The target was an HPt domain-containing protein from Alphaproteobacteria.

Target sequence: MDSIEDSSSQIEDVIDKALRGLEDKKSALKAIRREAHSLKGTGGSYGYPMISSISHRLEDFLADEKELSAEVSHEIGVFLDRIREIARHGKEPSGEEATKLLRALPSRRPPPDISVNVVDVEVLLGVPSTVTAKIVRDILQNCGFRVVQATRLLDCFTVTYRSKPNAVIFSQTLDELSGADLARALGAMTATESIPAAVLTSFKLDHTALKSLPDSVSIIRLGKEHFDADMGNFLSRIDIKTS

Starting binder: NIAALRKIKALRKQLKKLKKKLKKAKKKIKARADNGDGDDDEKAKDELKQIVLNIRIKLAKKRIARLEKALRSQ

Folding the sequences together gives this model.
């Protein structure tokens, strides 16, 4: 089984060849995505959950990119430097050090036509539907927020616990458990109880799946009539510190 | 508190700009509807802009209200 160091070196080789014009920049980006996904699984298998978390954020950072560029390549280097540092020392940071490491990593780049100032606020979007996720992500980025995404319930839990995003939005339908179940679980944990959580739903408010939600969990209704107000109300819960 | 008043002033300036952009976006959406034949992708982009502007206006208004409430309770 290839080592974490070998995968990191593979990514660097792909970058070097692409920037020298020896490989197609779209194909290079696709290869790097595959290696990032592999590192996420390999880090977990070797008992390095932080390498797995860094690799998830690299995968997320690359998700909207169309082709490799010099700027994107430089930012990939930030992720690789952290992965190699952990692999060489055989020890991972924990607690606040781990959170600081993850929060300092590059986030999804906003579309180039966005003219809003990006604030130092991160939102985790746990929405498996690619169409719904794109709509909500575009709205959040156009509002100036950084977005991190996950499509699996356990990934949503892990990102929340380790990265401490400023807010989380979960689809009511996630995978084996609901976004409502995840929001309840996070509210019961001291480590995550202070993070504003919302459930994104197409259901009516009297739906049984939404019953018993704690008052602290916001509901964001999909559909033109309510969405703007529900999202605006939820996002206003984020404590934005500005100078 | 001078810091809070400066934040309110900046947010009110931002709110004015956002309302102006929303008026433009609504006008563009109306013009496309009056022509009756819009590209589905262009329609979706214009609707997204309106949604974003509505949310940003709401956020600015709520921040202003929260800051004003905090000043009154001092």
């Amino acid at each position: 089984m290839d080592s974490i160091e070998d995968s990191s070196s593979q990514i660097e080789d792909v970058i070097d060849k692409a920037l020298r014009g020896l490989e197609d920049k779209k194909s290079a980006l696709k290869a790097i995505r595959r290696e990032a996904h592999s590192l996420k699984g390999t880090g977990g298998s070797y008992g390095y959950p932080m390498i797995s978390s860094i690799s998830h954020r690299l995968e997320d950072f690359l998700a909207d990119e169309k082709e490799l560029s010099a700027e994107v390549s430089h930012e990939i280097g930030v992720f690789l430097d952290r992965i190699r540092e952990i692999a060489r020392h055989g020890k991972e940071p924990s607690g606040e050090e781990a959170t600081k490491l993850l929060r300092a990593l590059p986030s999804r780049r906003p579309p180039p036509d966005i003219s809003v100032n990006v604030v130092d606020v991160e939102v985790l979007l746990g929405v498996p539907s690619t169409v719904t996720a794109k709509i909500v992500r575009d709205i959040l980025q156009n509002c100036g927020f950084r977005v991190v995404q996950a499509t699996r319930l356990l990934d949503c839990f892990t990102v929340t616990y380790r990265s401490k995003p400023n807010a989380v939005i979960f689809s009511q339908t996630l995978d084996e458990l609901s976004g409502a179940d995840l929001a309840r679980a996070l509210g019961a944990m001291t480590a995550t109880e202070s993070i504003p959580a919302a459930v994104l739903t197409s259901f009516k408010l009297d739906h049984t799946a939404l019953k018993s939600l704690p008052d602290s969990v916001s509901i964001i209704r999909l559909g033109k009539e309510h969405f703007d107000a529900d999202m605006g109300n939820f996002l206003s819960r984020i404590d934005i510190k500005t100078s | 508190n001078i810091a809070a008043l400066r934040k309110i002033k900046a947010l009110r300036k931002q709110l004015k700009k956002l309302k102006k952009k929303l008026k433009k976006a609504k006008k563009k959406i109306k013009a496309r509807a009056d022509n009756g034949d819009g590209d589905d992708d262009e329609k979706a982009k214009d609707e997204l802009k309106q949604i974003v502007l509505n949310i940003r206006i709401k956020l600015a208004k709520k921040r202003i209200a929260r800051l004003e409430k905090a000043l009154r309770s001092q």

All structures and effects on binding described here were computational predictions, not measurements.

## Mutant 1: position 55

The first mutant put threonine in place of the binder's Ile55, which lay against target residues Cys143, Asp228 and Met231. The model expected binding to fall sharply, and the starting design remained the running best. The mutant could not be placed reliably on the target, so no new contacts could be read. Threonine is smaller and more polar than isoleucine, and probably filled this partly hydrophobic site poorly.

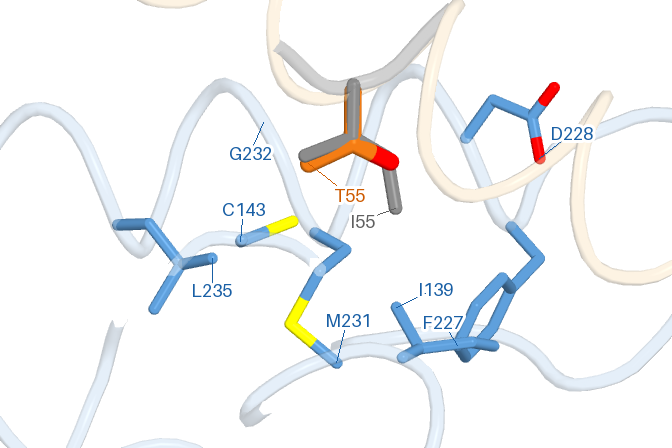
Threonine (orange) in place of Ile55 (gray), overlaid on the earlier pose, with target residues including Cys143, Asp228 and Met231 in blue. Throughout, dashed lines are the polar contacts of just the one model drawn; the discussion ignores those that don't recur across predictions.

## Mutant 2: position 49

Arginine went in place of the binder's Lys49, which had no stable contact with the target. Here the substitution raised predicted binding, and the mutant became the running best. Arg49 kept the positive charge and made no lasting contact either, so the contacts did not explain the gain.

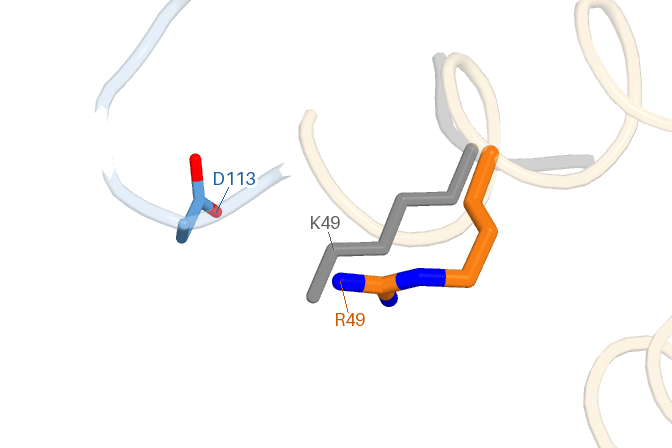
Arginine in place of Lys49, shown with the target's Asp113.

## Mutant 3: position 66

This mutant had glutamate in place of the binder's Arg66, which hydrogen-bonded to the backbone of target Ser236. The substitution probably impaired binding, according to the model, and was dropped. Glu66 found no steady partner, although binder Ile55 picked up a contact with target Gly232. The likely cost was the hydrogen bond, since glutamate is shorter than arginine and cannot donate to a backbone carbonyl.

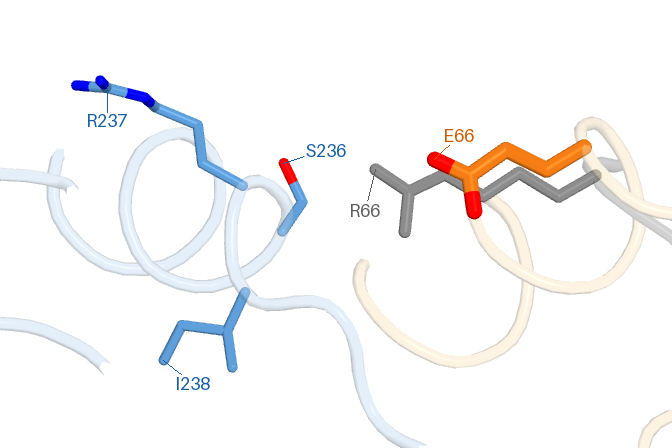
Glutamate in place of Arg66, with target residues Ser236, Arg237 and Ile238.

## Mutant 4: position 54

Glycine was put in place of the binder's Asn54, which rested against target Asp228 and hydrogen-bonded to it. Introducing glycine brought a steep decline in predicted binding, and Asn54 stayed. The model found no convincing bound arrangement. Removing the side chain took away a partner for the target's aspartate, and glycine may also have loosened the binder's second helix, which carried the interface.

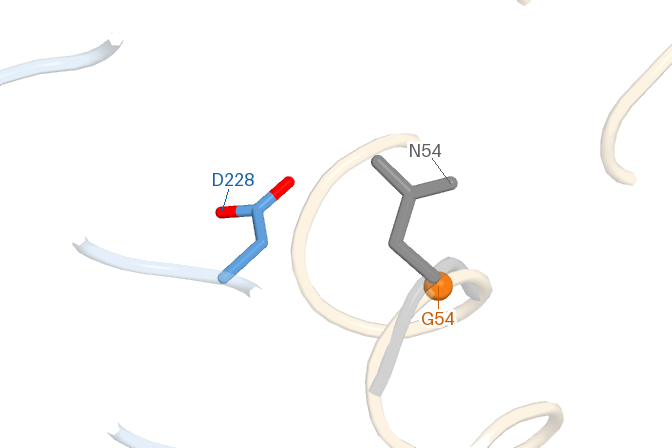
Glycine in place of Asn54, overlaid on the earlier pose, with the target's Asp228.

## Mutant 5: position 56

Next came glutamate in place of the binder's Arg56, which touched target Cys143. For this charge reversal, the model expected binding to fall a long way, and the running best was unchanged. The complex was too uncertain to assign contacts. A negative charge may have been unwelcome beside the target's Cys143 and Val116, which offer a carboxylate little in exchange for the water around it.

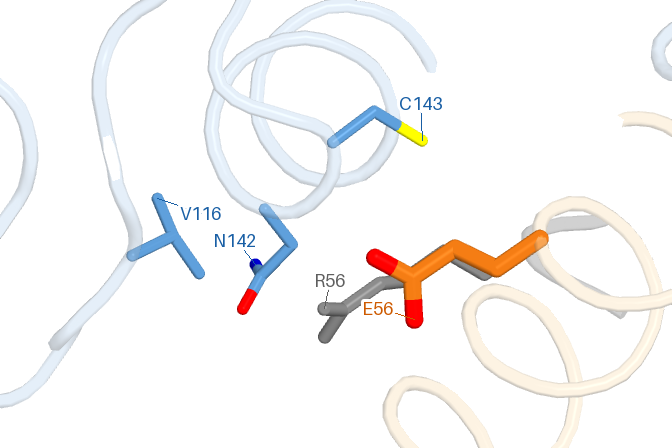
Glutamate in place of Arg56, with target residues Val116, Asn142 and Cys143.

## Mutant 6: position 52

This mutant carried glycine in place of the binder's Val52, which sat against target Ile139 and Asn142. Here glycine greatly lowered predicted binding, so valine was retained. No dependable binding position emerged. The substitution probably left a gap over the target's hydrophobic Ile139, though a less stable helix could also have contributed.

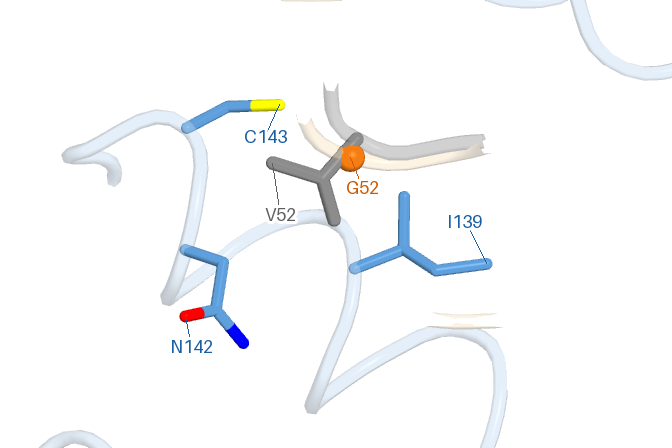
Glycine in place of Val52, overlaid on the earlier pose, with target residues Ile139, Asn142 and Cys143.

## Mutant 7: position 66

Glutamine was tried in place of Arg66, the binder's link to the backbone of target Ser236. By the model's estimate, glutamine probably impaired binding severely, and it was not kept. Gln66 made no consistent contact, and binder Asn54 stopped packing against target Asp228. A neutral residue had now failed too, which pointed to the loss of arginine's reach or positive charge. Why glutamine fared worse than glutamate was unclear.

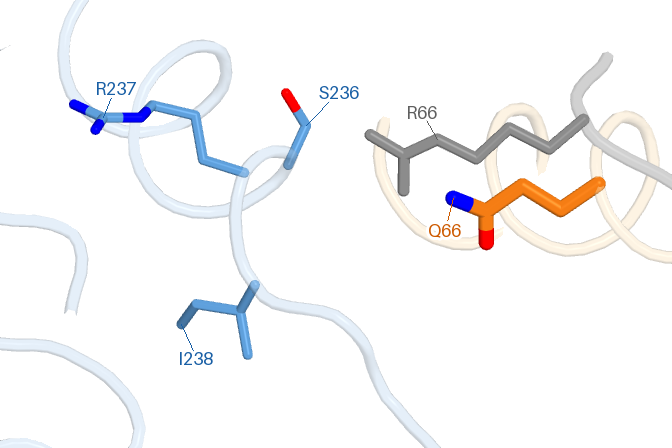
Glutamine in place of Arg66, with target residues Ser236, Arg237 and Ile238.

## Mutant 8: position 48

Glutamate went in place of the binder's Leu48, which lay against target Asp138 and Ile139. Introducing it gave no real shift in predicted binding, and the running best kept leucine. Glu48 still touched the target's Ile139, while bringing its negative charge close to that of Asp138. The carbon portion of the side chain apparently supplied enough packing, and water may have screened the repulsion.

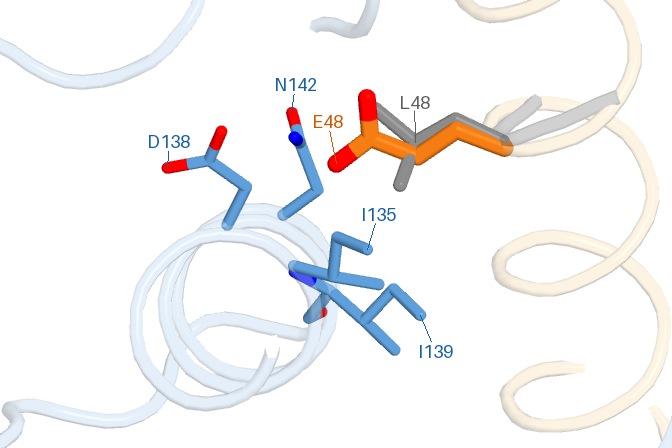
Glutamate in place of Leu48, with target residues Ile135, Asp138, Ile139 and Asn142.

## Mutant 9: position 51

This mutant had leucine in place of the binder's Ile51, which fitted against target Ile139, Phe227 and Asp228. The model expected binding to fall markedly, and isoleucine stayed.

Leu51 still reached target Ile139 and Asp228, but not Phe227. Binder Asn54 and Ile55 both lost hold of target Asp228, and the hydrogen bond went with them. Binder Ile55 gained contacts with target Gly232 and Leu235, and binder Lys58 with target Ser236. Leucine matches isoleucine in size but branches farther from the backbone, and that difference in shape seemed enough to shift the helix on the target.

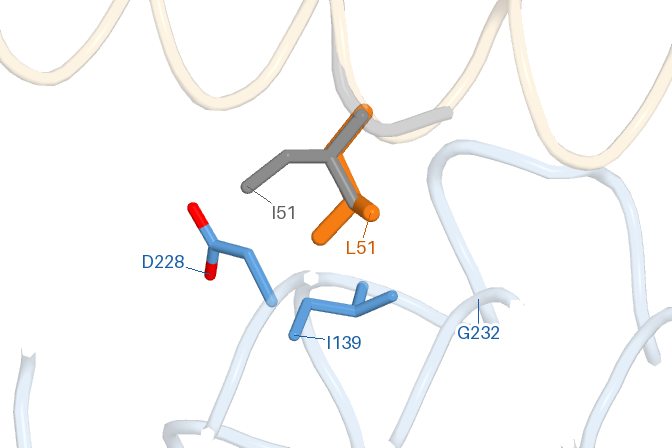
Leucine in place of Ile51, with the earlier binder overlaid on the new pose and target residues Ile139, Asp228 and Gly232.

## Mutant 10: position 66

Phenylalanine was put in place of the binder's Arg66, the hydrogen-bond donor to the backbone of target Ser236. Here the substitution lowered computed binding and was set aside. Phe66 did not settle against any target residue. As with glutamate and glutamine, the hydrogen bond was gone, and aromatic bulk appeared to be no substitute.

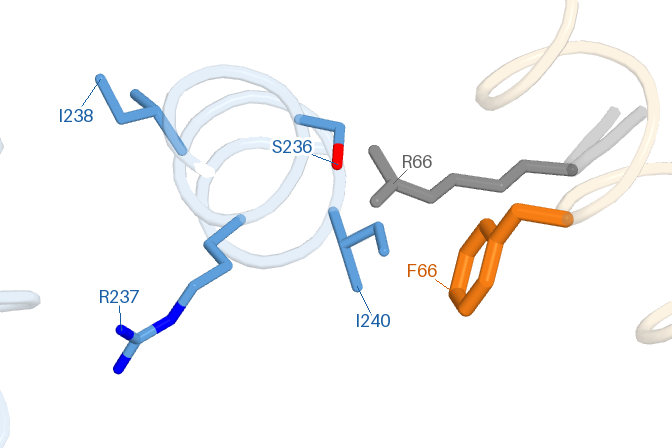
Phenylalanine in place of Arg66, with target residues Ser236, Arg237, Ile238 and Ile240.

## Mutant 11: position 56

Threonine went in place of the binder's Arg56, which leaned on target Cys143. In the model, this probably made no difference to binding, and the running best kept arginine. Thr56 touched target Val116 and Cys143, and binder Val52 also reached that cysteine. The binder's Gln14 and Lys21 formed hydrogen bonds to the target backbone at Ser115 and Asp113, respectively, though the added contacts brought no net gain. Arginine thus seemed dispensable, suggesting that glutamate's earlier problem had been its negative charge.

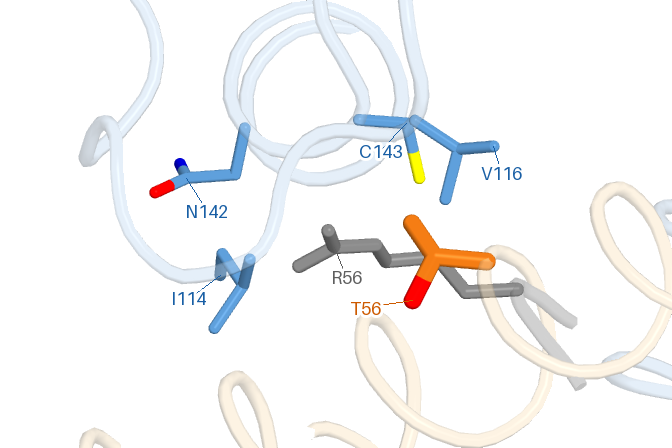
Threonine in place of Arg56, with target residues Ile114, Val116, Asn142 and Cys143.

## Mutant 12: position 58

This mutant carried valine in place of the binder's Lys58, which lay across target Gly232 and Asn233. Introducing valine gave an improvement in predicted binding, and the mutant, which also carried Arg49, became the running best. Val58 touched the same residues, while the salt bridge between binder Glu47 and target Lys224 disappeared. A compact nonpolar side chain probably covered the surface at the target's glycine better than a long, flexible, charged one.

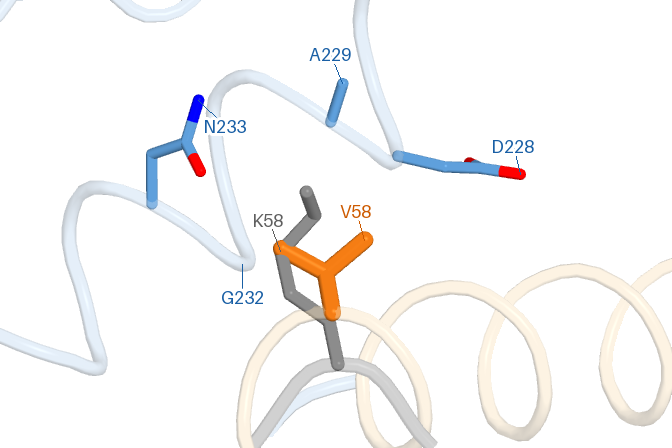
Valine in place of Lys58, with target residues Asp228, Ala229, Gly232 and Asn233.

## Mutant 13: position 58

Threonine was then tried in place of the binder's new Val58, which covered target Gly232 and Asn233. It probably weakened binding, by the model's reckoning, so valine stayed. Thr58 kept the contact with target Gly232 but lost Asn233. Threonine has nearly valine's shape, with a hydroxyl replacing a methyl group, so the result suggested a preference for nonpolar surface here.

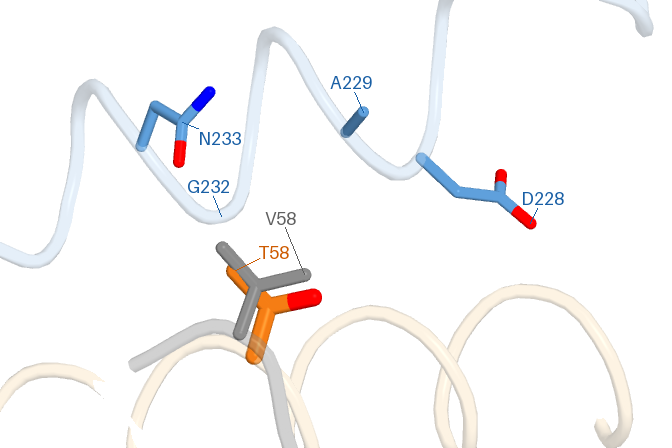
Threonine in place of Val58, with target residues Asp228, Ala229, Gly232 and Asn233.

## Mutant 14: position 48

Arginine went in place of the binder's Leu48, which contacted target Asp138 and Ile139. Here the substitution kept predicted binding about steady, and it was not carried forward. Arg48 formed a salt bridge with target Asp138 and still touched Ile139. With both charges now tolerated, pairing with that aspartate seemed to matter little. Binder Val58 also lost touch with target Asn233, hinting that this contact alone did not account for the threonine result at position 58.

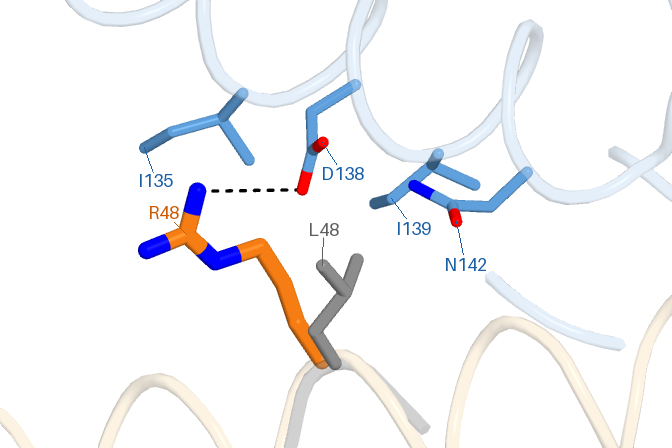
Arginine in place of Leu48, with target residues Ile135, Asp138, Ile139 and Asn142.

## Mutant 15: position 59

This mutant had isoleucine in place of the binder's Leu59, which rested on target Leu235 and Ser236. The model indicated that isoleucine probably improved binding, and the mutant became the running best. Ile59 kept those contacts and also reached target Gly232. Branching nearer the backbone likely let it fill space over the glycine, beside the binder's Val58.

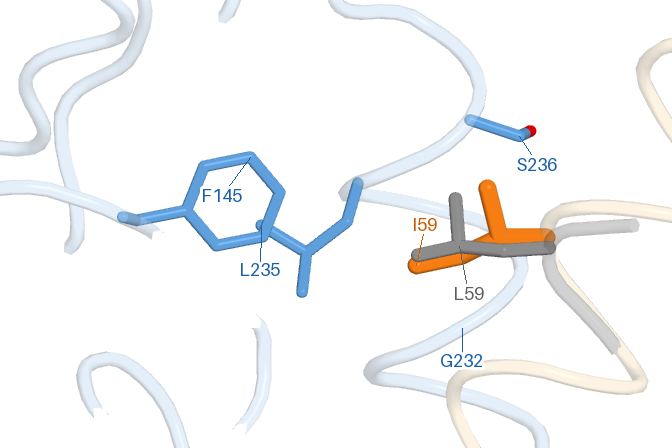
Isoleucine in place of Leu59, with target residues Phe145, Gly232, Leu235 and Ser236.

## The overall best design

The best design combined arginine in place of Lys49, valine in place of Lys58 and isoleucine in place of Leu59. It was predicted to bind far better than the starting design, and its interface was modelled with confidence.

Final binder: NIAALRKIKALRKQLKKLKKKLKKAKKKIKARADNGDGDDDEKAKDELRQIVLNIRIVIAKKRIARLEKALRSQ

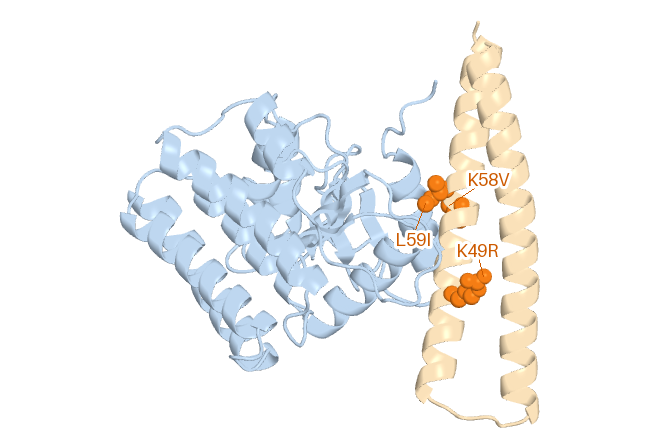
The whole final complex, with the target in pale blue, the binder in pale orange and the side chains that differ from the start as orange spheres.

## What the target wanted from a binder

The predictions favored a stripe of nonpolar, beta-branched side chains along the binder's second helix. Binder Ile51 and Val52 covered target Ile139, and binder Ile55 met target Cys143, Asp228 and Met231. Binder Val58 and Ile59 lay over target Gly232 and its neighbours. Shape appeared to count as well as hydrophobicity, since isoleucine outperformed leucine at both 51 and 59.

The predictions also favored keeping the binder's hydrogen-bond donors: Asn54 for target Asp228, and the long Arg66 for the backbone of target Ser236. Binder Lys62 and Arg63 touched the target in the final design but were never varied. Binder position 48 accepted leucine or either charge, 56 accepted arginine or threonine, and 49 did better with arginine than lysine for no evident reason.

The binder substitutions to avoid, on these predictions, were glycine at 52 or 54, threonine at 55 or 58, leucine at 51, glutamate at 56, and every replacement tried for Arg66.